A tryptophan on one strand of the target, near an exposed loop, marks the site where a 124-residue nanobody is modelled to sit. The target is a DUF3892 domain-containing protein from Herbaspirillum, or possibly one domain of it. Nothing was measured in a lab: structures and outcomes alike are computed predictions.

Target: MPIIRVITAVNYNKQGNVQYVRWGLANTDTNRWMAAPSESHVIHVLEALKYGEEVWTVFADGDKIVPGPRVQAVKLRPGLKTIALQHPEGEEPAHTLERMAVF

Starting nanobody: EVQLVESGGGLVRAGGSLRLSCAASLRTSSRLVHAIGWFRQDPGKEREFVAAINWNTGSTSYPDSVKGRFTISKDNARNAVYLQMNNLKPEDTAVYYCAVQFLFNEGYDGYDYWGQGTQVTVSS

Folding the sequences together gives this model.
């Protein structure tokens, strides 16, 4: 399936947790957005993950787009979830959630 | 981390053939790959596009200078890309680089991760 969701920026609440994301629907075959990035509450990201959708990240480095990790749901506490970036090995994280573009 | 390693370069007579290989370590970034390409560079000149393959569709592209003589292909099982170069000419002498283009980067300036290069020398 060439269709994935891509988060380009995040927005934090006063407690330092992600509240909103800027994300779009991308086609990896055509290198184009099918739905341009727009702002959504993080609960919609969690819902997409629940239904098995792929959610990825990209980072900006000047005028270039740098690939980032896949997104996963994690528990903050019982009954409350948020997003985290997957770091499948023990390597130092260069592209972490707190380094994402902020809006 | 993305790593690209070229091999298969060398010295060949005009009219001969070489097959270049590019081993790609794409790890967690493979889903975001759009294309892998080959470029070449003579001393004192800008890099020249040689061939590209869309990573997901397998669609290929070439400039007129190599079309019909060069073929790019991929092996998904090995994460490898090949450049078959036939009917080589002295003008094909250059350092050949493979490079990867990730999603949302466009054009020849959108290849941001490069191998070390492999020398191809075509003698008359």
């Amino acid at each position: 399936m060439p269709i994935i969701r891509v988060i380009t920026a995040v927005n934090y609440n006063k407690q330092g947790n992600v509240q909103y994301v800027r994300w779009g629907l991308a086609n990896t075959d055509t290198n184009r957005w099918m739905a341009a990035p727009s702002e959504s509450h993080v609960i919609h990201v969690l819902e997409a993950l629940k239904y098995g959708e792929e959610v990825w990240t990209v980072f900006a480095d000047g005028d270039k787009i740098v690939p980032g990790p896949r997104v996963q749901a994690v528990k903050l506490r019982p009954g409350l979830k948020t997003i985290a970036l997957q770091h499948p090995e023990g390597e130092e994280p260069a592209h972490t959630l707190e380094r994402m573009a902020v809006f | 981390e993305v790593q690209l390693v070229e091999s298969g370069g060398g010295l060949v007579r005009a009219g001969g053939s070489l097959r270049l290989s590019c081993a790609a370590s794409l790890r967690t970034s493979s889903r975001l790959v759009h294309a892998i390409g080959w470029f070449r560079q003579d001393p004192g000149k800008e890099r020249e596009f040689v061939a590209a393959i869309n990573w997901n569709t397998g669609s290929t592209s070439y400039p007129d200078s190599v079309k019909g003589r060069f073929t790019i292909s991929k092996d998904n099982a090995r994460n490898a890309v090949y450049l078959q170069m036939n009917n080589l000419k002295p003008e094909d002498t250059a350092v050949y680089y493979c490079a990867v283009q990730f999603l949302f980067n466009e054009g020849y300036d959108g290849y941001d991760y490069w191998g070390q290069g492999t020398q191809v020398t075509v003698s008359s």

Numbering runs sequentially along each chain, not by an antibody scheme. All mutations are in the binder, and each mutant is made from and compared with the incumbent, the best design so far.

Problem 1. Binder L32, in CDR1, rests against target W56 and P67. Does L32K affect binding?

Solution. It seems to: predicted binding weakens greatly, and the starting design stays. The mutant cannot be placed reliably on the target. A charged lysine probably suits these two nonpolar rings poorly.

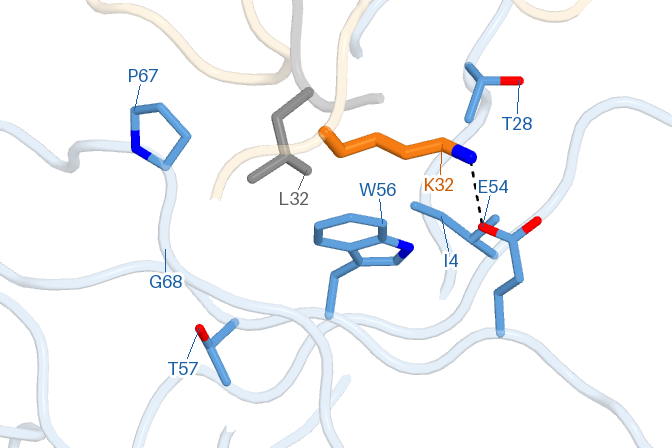
L32K near target W56 and P67, with the old side chain gray, the new one orange and target residues blue. The close-ups each come from a single predicted structure, whose polar contacts are dashed; the text goes by what most predictions agree on, which may be fewer bonds.

Problem 2. Binder T57, in CDR2, lies against target D29, while E106, in CDR3, grazes target N31. How would binding shift with T57G and E106T together?

Solution. It is predicted to strengthen, and this mutant becomes the incumbent. The G57 backbone hydrogen-bonds to target D29, binder H34 gains contact with that residue, and T106 still only grazes target N31. Glycine may let CDR2 fit the target loop more closely, but neither mutation is tested alone.

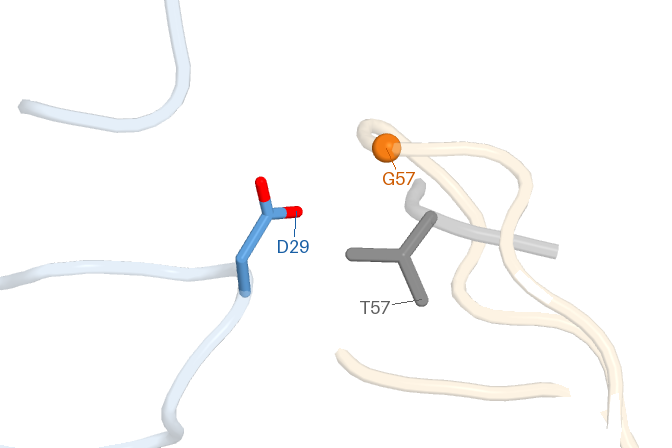
T57G beside target D29.

Problem 3. In CDR3, binder L103 touches target T28 and N31. F104 nestles against target A26, W33 and I65, its backbone hydrogen-bonded to N31. Is the L103M, F104M mutant worth pursuing?

Solution. No, it is predicted to bind far worse. The methionines keep those contacts and M103 adds target N27, but binder H34 and N54 lose hydrogen bonds to the target D29 backbone. Flexible side chains may brace the interface less well, though the blame cannot be divided.

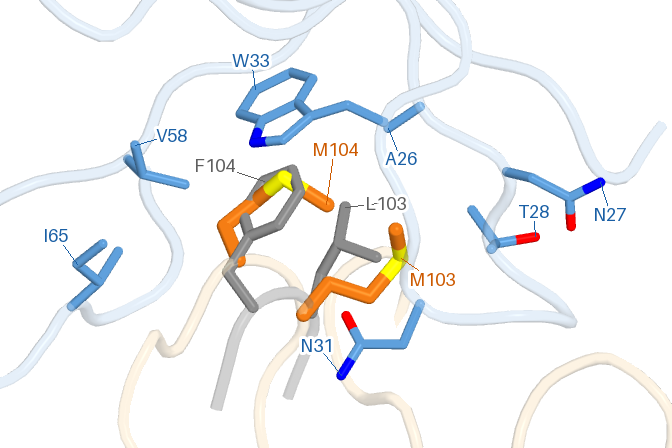
L103M and F104M among target A26, T28, N31, W33 and I65.

Problem 4. Binder F104 sits among target A26, W33 and I65. Is the F104Y mutant predicted to bind less well than the incumbent?

Solution. Yes, much less well in the prediction. Tyrosine trades target A26 for V6, and neighbouring binder N105 loses its hydrogen bonds to target N31 and I65. The added hydroxyl probably fits this nonpolar pocket badly and displaces the loop.

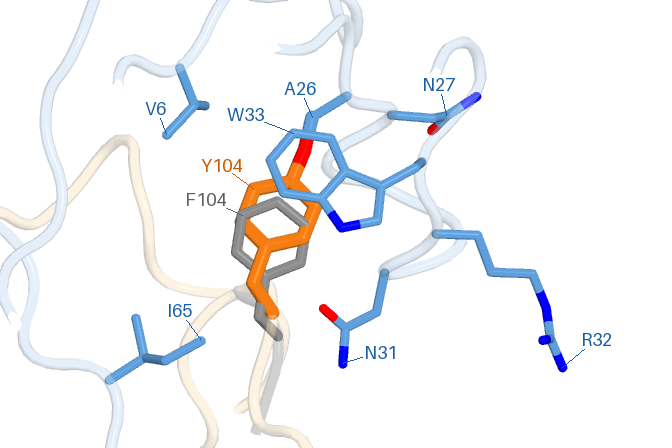
F104Y with target V6, A26, W33 and I65.

Problem 5. Binder V33, in CDR1, only skims target T28. Explain what V33T does to binding.

Solution. It leaves predicted binding about unchanged and is not kept. Threonine makes no lasting contact with the target, so a similarly sized polar group probably matters little here.

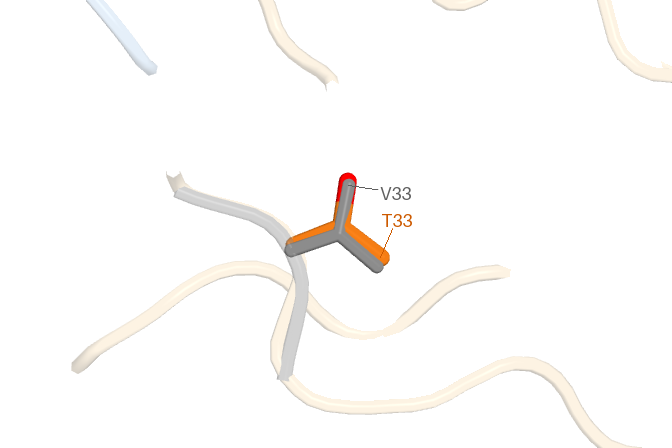
V33T, with no target residue close enough to draw.

Problem 6. Binder H34, in CDR1, hydrogen-bonds to the backbone of target T28 and D29 and touches D29 and N31. Would the H34Y mutant be expected to bind less well than the incumbent?

Solution. No, comparable binding is predicted, and the incumbent stays. Tyrosine gives up both hydrogen bonds but lies against target T30 and N31. Contact from the larger ring may offset the loss.

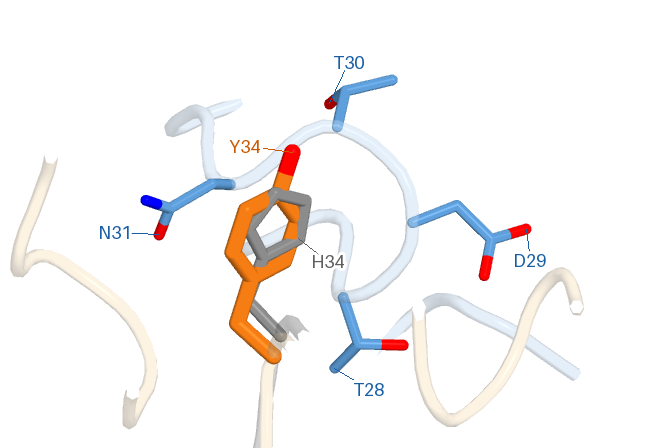
H34Y beside target T28, D29, T30 and N31.

Problem 7. Binder F104 contacts target A26, W33 and I65. Does F104L affect binding?

Solution. It seems to: predicted binding weakens greatly. Leucine keeps target W33 and the backbone bond to N31, and adds R32, but misses A26 and I65. Binder H34 and N54 also lose bonds to target D29. In this incumbent, the smaller side chain may leave a gap that nothing else fills.

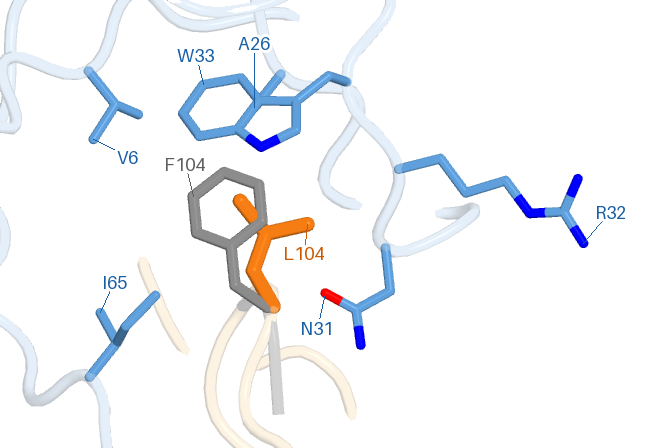
F104L with target A26, R32, W33 and I65.

Problem 8. Binder L103 leans on target T28 and N31. How would binding shift with L103S?

Solution. It is predicted to weaken sharply, and no dependable complex emerges. Small, polar serine probably cannot cover the surface that leucine buries.

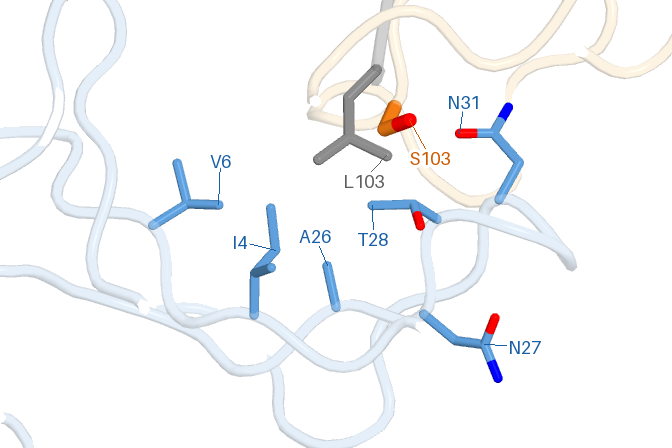
L103S near target A26, T28 and N31.

Problem 9. Binder R31, in CDR1, forms a salt bridge with target E54, hydrogen-bonds to the M1 backbone and lies along W56. Is R31P worth pursuing?

Solution. No, it is predicted to bind worse. Proline touches target I4 and W56 but makes neither polar link. Nonpolar contact apparently cannot replace arginine's charge and reach, and proline may also constrain the loop.

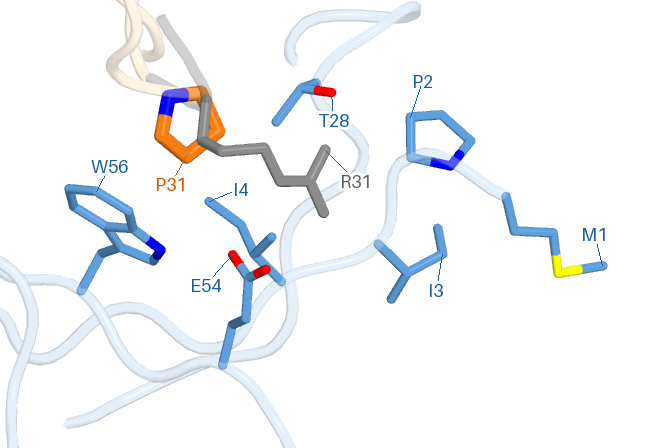
R31P among target M1, I4, E54 and W56.

Problem 10. Binder Y111, in CDR3, has no consistent contact with the target. Is the Y111F mutant predicted to bind less well than the incumbent?

Solution. No, it is predicted to bind better and becomes the incumbent. Phenylalanine also stays clear of the target. In CDR2, N54 gains a hydrogen bond to target D29 and N56 reaches target P2. The effect is presumably indirect, and the contacts do not reveal how removing the hydroxyl produces it.

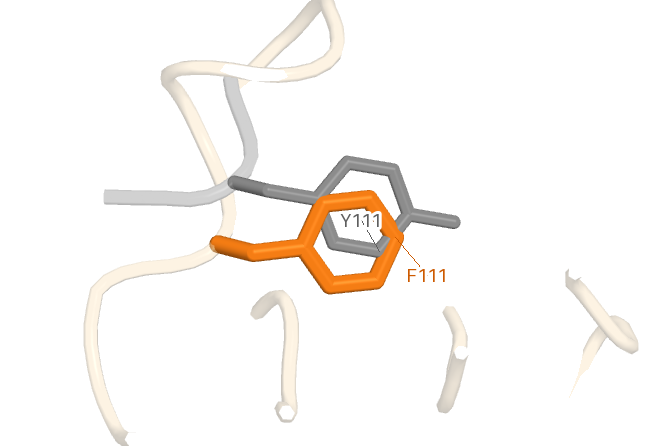
Y111F, with no target residue near enough to show.

Problem 11. In CDR3, binder F102 rests on target P67, and F104 on target A26, W33 and I65. Explain what F102I and F104Y together do to binding.

Solution. They severely impair predicted binding, leaving no trustworthy placement. F104Y alone was already costly in an earlier incumbent and may suffice as the cause, so the effect of F102I is unknown.

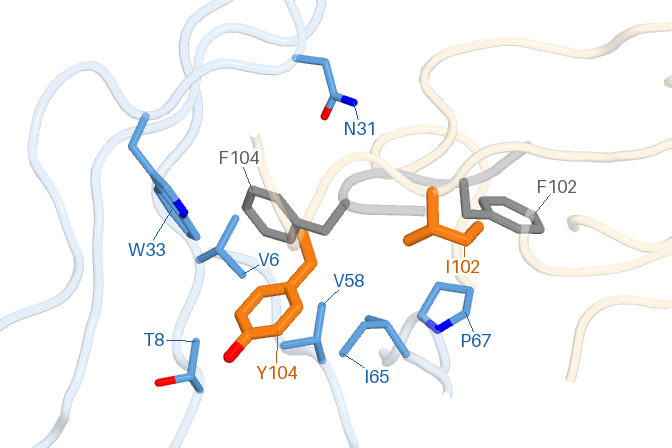
F102I and F104Y near target W33, I65 and P67.

Problem 12. Binder G110, in CDR3, just brushes target K64. Would the G110D mutant be expected to bind less well than the incumbent?

Solution. Yes, it is predicted to bind much more weakly. Aspartate forms no salt bridge with the lysine, nor any stable target contact, and binder F104 loses target I65. The loop may need glycine's backbone freedom to hold its shape.

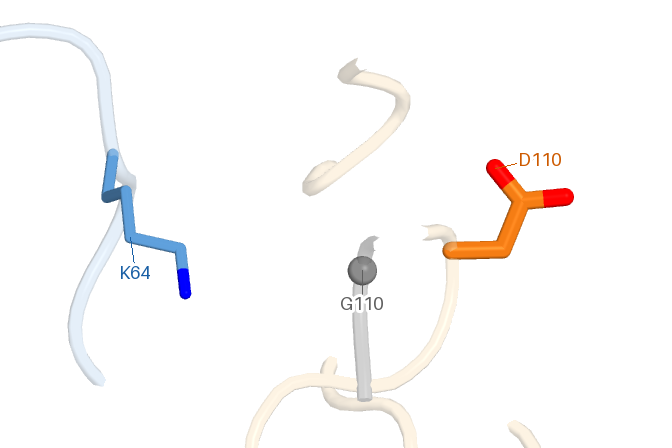
G110D near target K64.

Problem 13. Binder N105, in CDR3, touches target I65 and hydrogen-bonds to its backbone, while its own backbone bonds to target N31. Does N105E affect binding?

Solution. It seems to: predicted binding weakens greatly. Glutamate loses both bonds and only skims target I65 and P67. It is longer and lacks asparagine's amide donor, so it probably cannot pair with that strand's backbone.

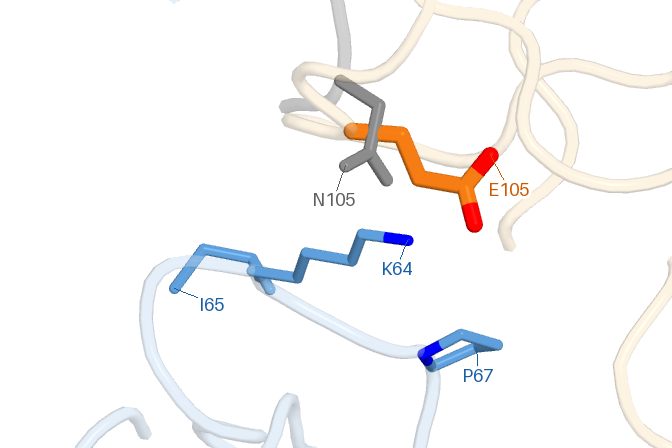
N105E beside target K64, I65 and P67.

Problem 14. Binder H34 bonds to the backbone of target T28 and D29 and touches N31. How would binding shift with H34Q?

Solution. It is expected to weaken a great deal. Glutamine keeps only target N31, and binder N54 loses its bonds to target D29. Tyrosine also gave up histidine's hydrogen bonds without a clear penalty, so a ring may be what matters here.

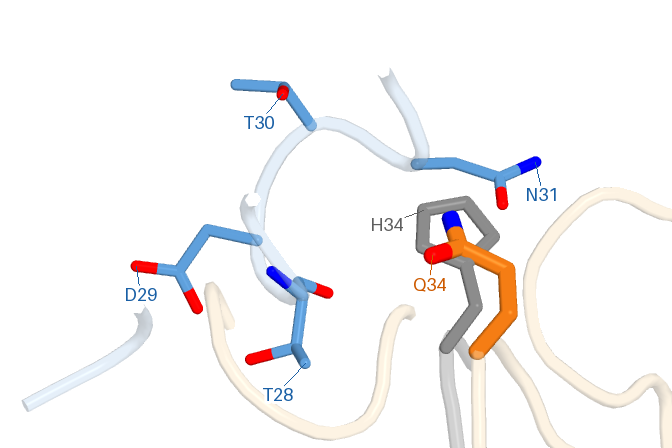
H34Q beside target T28, D29 and N31.

Problem 15. Binder D112, in CDR3, lies against target K64 and forms a salt bridge with it. Is D112Y worth pursuing?

Solution. Yes, it is predicted to bind better and becomes the incumbent. Tyrosine still lies against target K64 and adds a hydrogen bond to the I65 backbone. That bond, with a ring along the lysine's nonpolar stem, plausibly outweighs an exposed salt bridge.

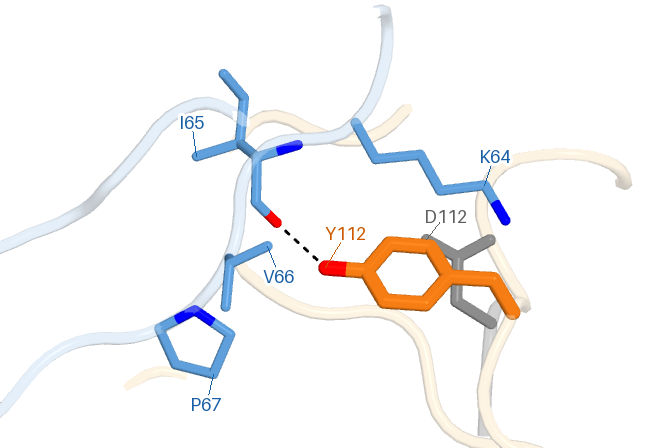
D112Y with target K64 and I65.

Problem 16. Binder F104 still occupies the pocket of target A26, W33 and I65. Is the F104N mutant predicted to bind less well than the incumbent?

Solution. Yes, far less well by prediction, with no credible bound arrangement. A small polar amide is probably a poor match for these nonpolar walls.

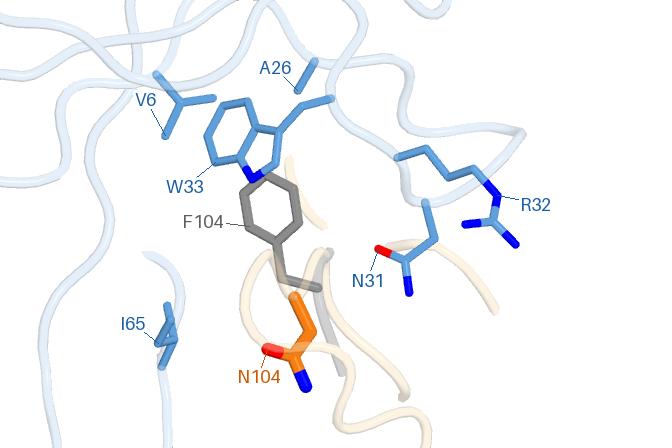
F104N near target A26, W33 and I65.

Problem 17. In CDR3, binder F102 rests on target P67, and Y113 grazes target V66. Explain what F102L and Y113E together do to binding.

Solution. They greatly impair predicted binding. Leucine keeps target P67, while glutamate makes no persistent target contact. Losing two aromatic rings may unsettle CDR3, but the contacts explain little and neither mutation is isolated.

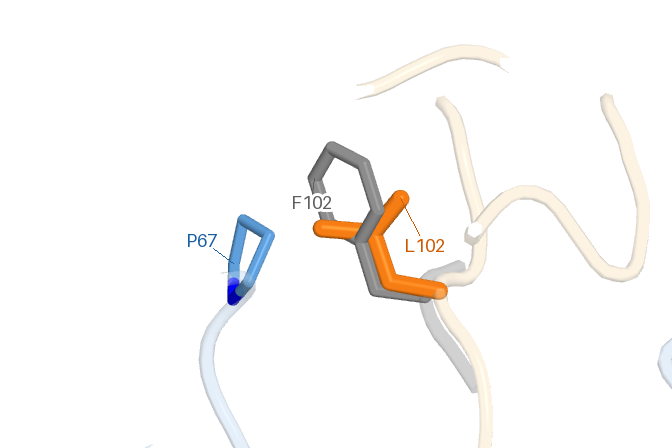
F102L against target P67.

Problem 18. Binder F104 touches target A26, W33 and I65 in an incumbent that now carries Y111F and D112Y. Would the F104L mutant be expected to bind less well than this incumbent?

Solution. No, comparable binding is predicted, and the incumbent stays. Leucine again touches target R32 and W33, but now binder L103 reaches target I4 and A26, and the bonds to target D29 survive. These may compensate for the smaller side chain. The same mutation was very costly earlier, so its effect appears to depend on the surrounding sequence.

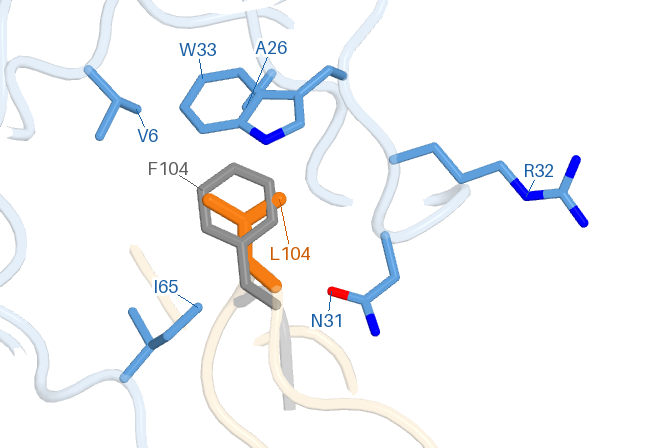
F104L among target A26, N31, R32, W33 and I65.

The best design carries T57G, E106T, Y111F and D112Y. It is predicted to bind far better than the starting nanobody, with a confidently modelled interface.

Final nanobody: EVQLVESGGGLVRAGGSLRLSCAASLRTSSRLVHAIGWFRQDPGKEREFVAAINWNGGSTSYPDSVKGRFTISKDNARNAVYLQMNNLKPEDTAVYYCAVQFLFNTGYDGFYYWGQGTQVTVSS

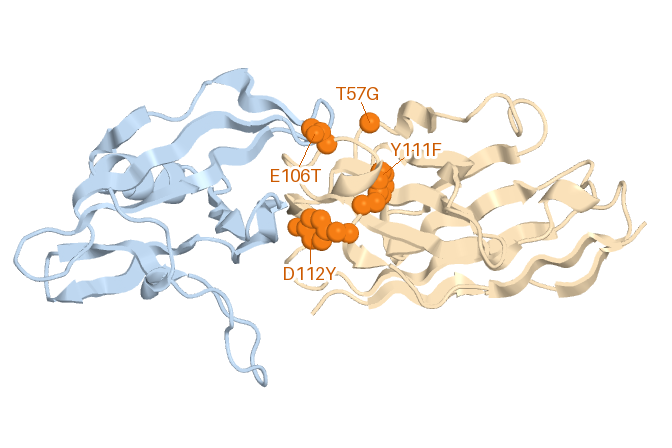
The final complex, with the target pale blue, the binder pale orange and the side chains that differ from the start as orange spheres.

The predictions favor a nonpolar core in the binder: phenylalanine at 104 against target A26, W33 and I65, leucine at 103 against target T28 and N31, and leucine at 32 against target W56 and P67. Leucine can substitute at 104, but in only one of the two backgrounds tried.

Around that core, they favor binder R31 pairing with target E54, N105 bonding to the target I65 backbone, Y112 lying along target K64, and a histidine or tyrosine ring at 34 beside the target's T28 to N31 loop. Away from direct contact, they favor glycine at 110 and phenylalanine at 111. G57 with T106 is supported only as a pair, as is keeping F102 and Y113.

They disfavor charge at binder 32, 105 or 110, serine at 103, tyrosine or asparagine at 104, paired methionines at 103 and 104, proline at 31 and glutamine at 34.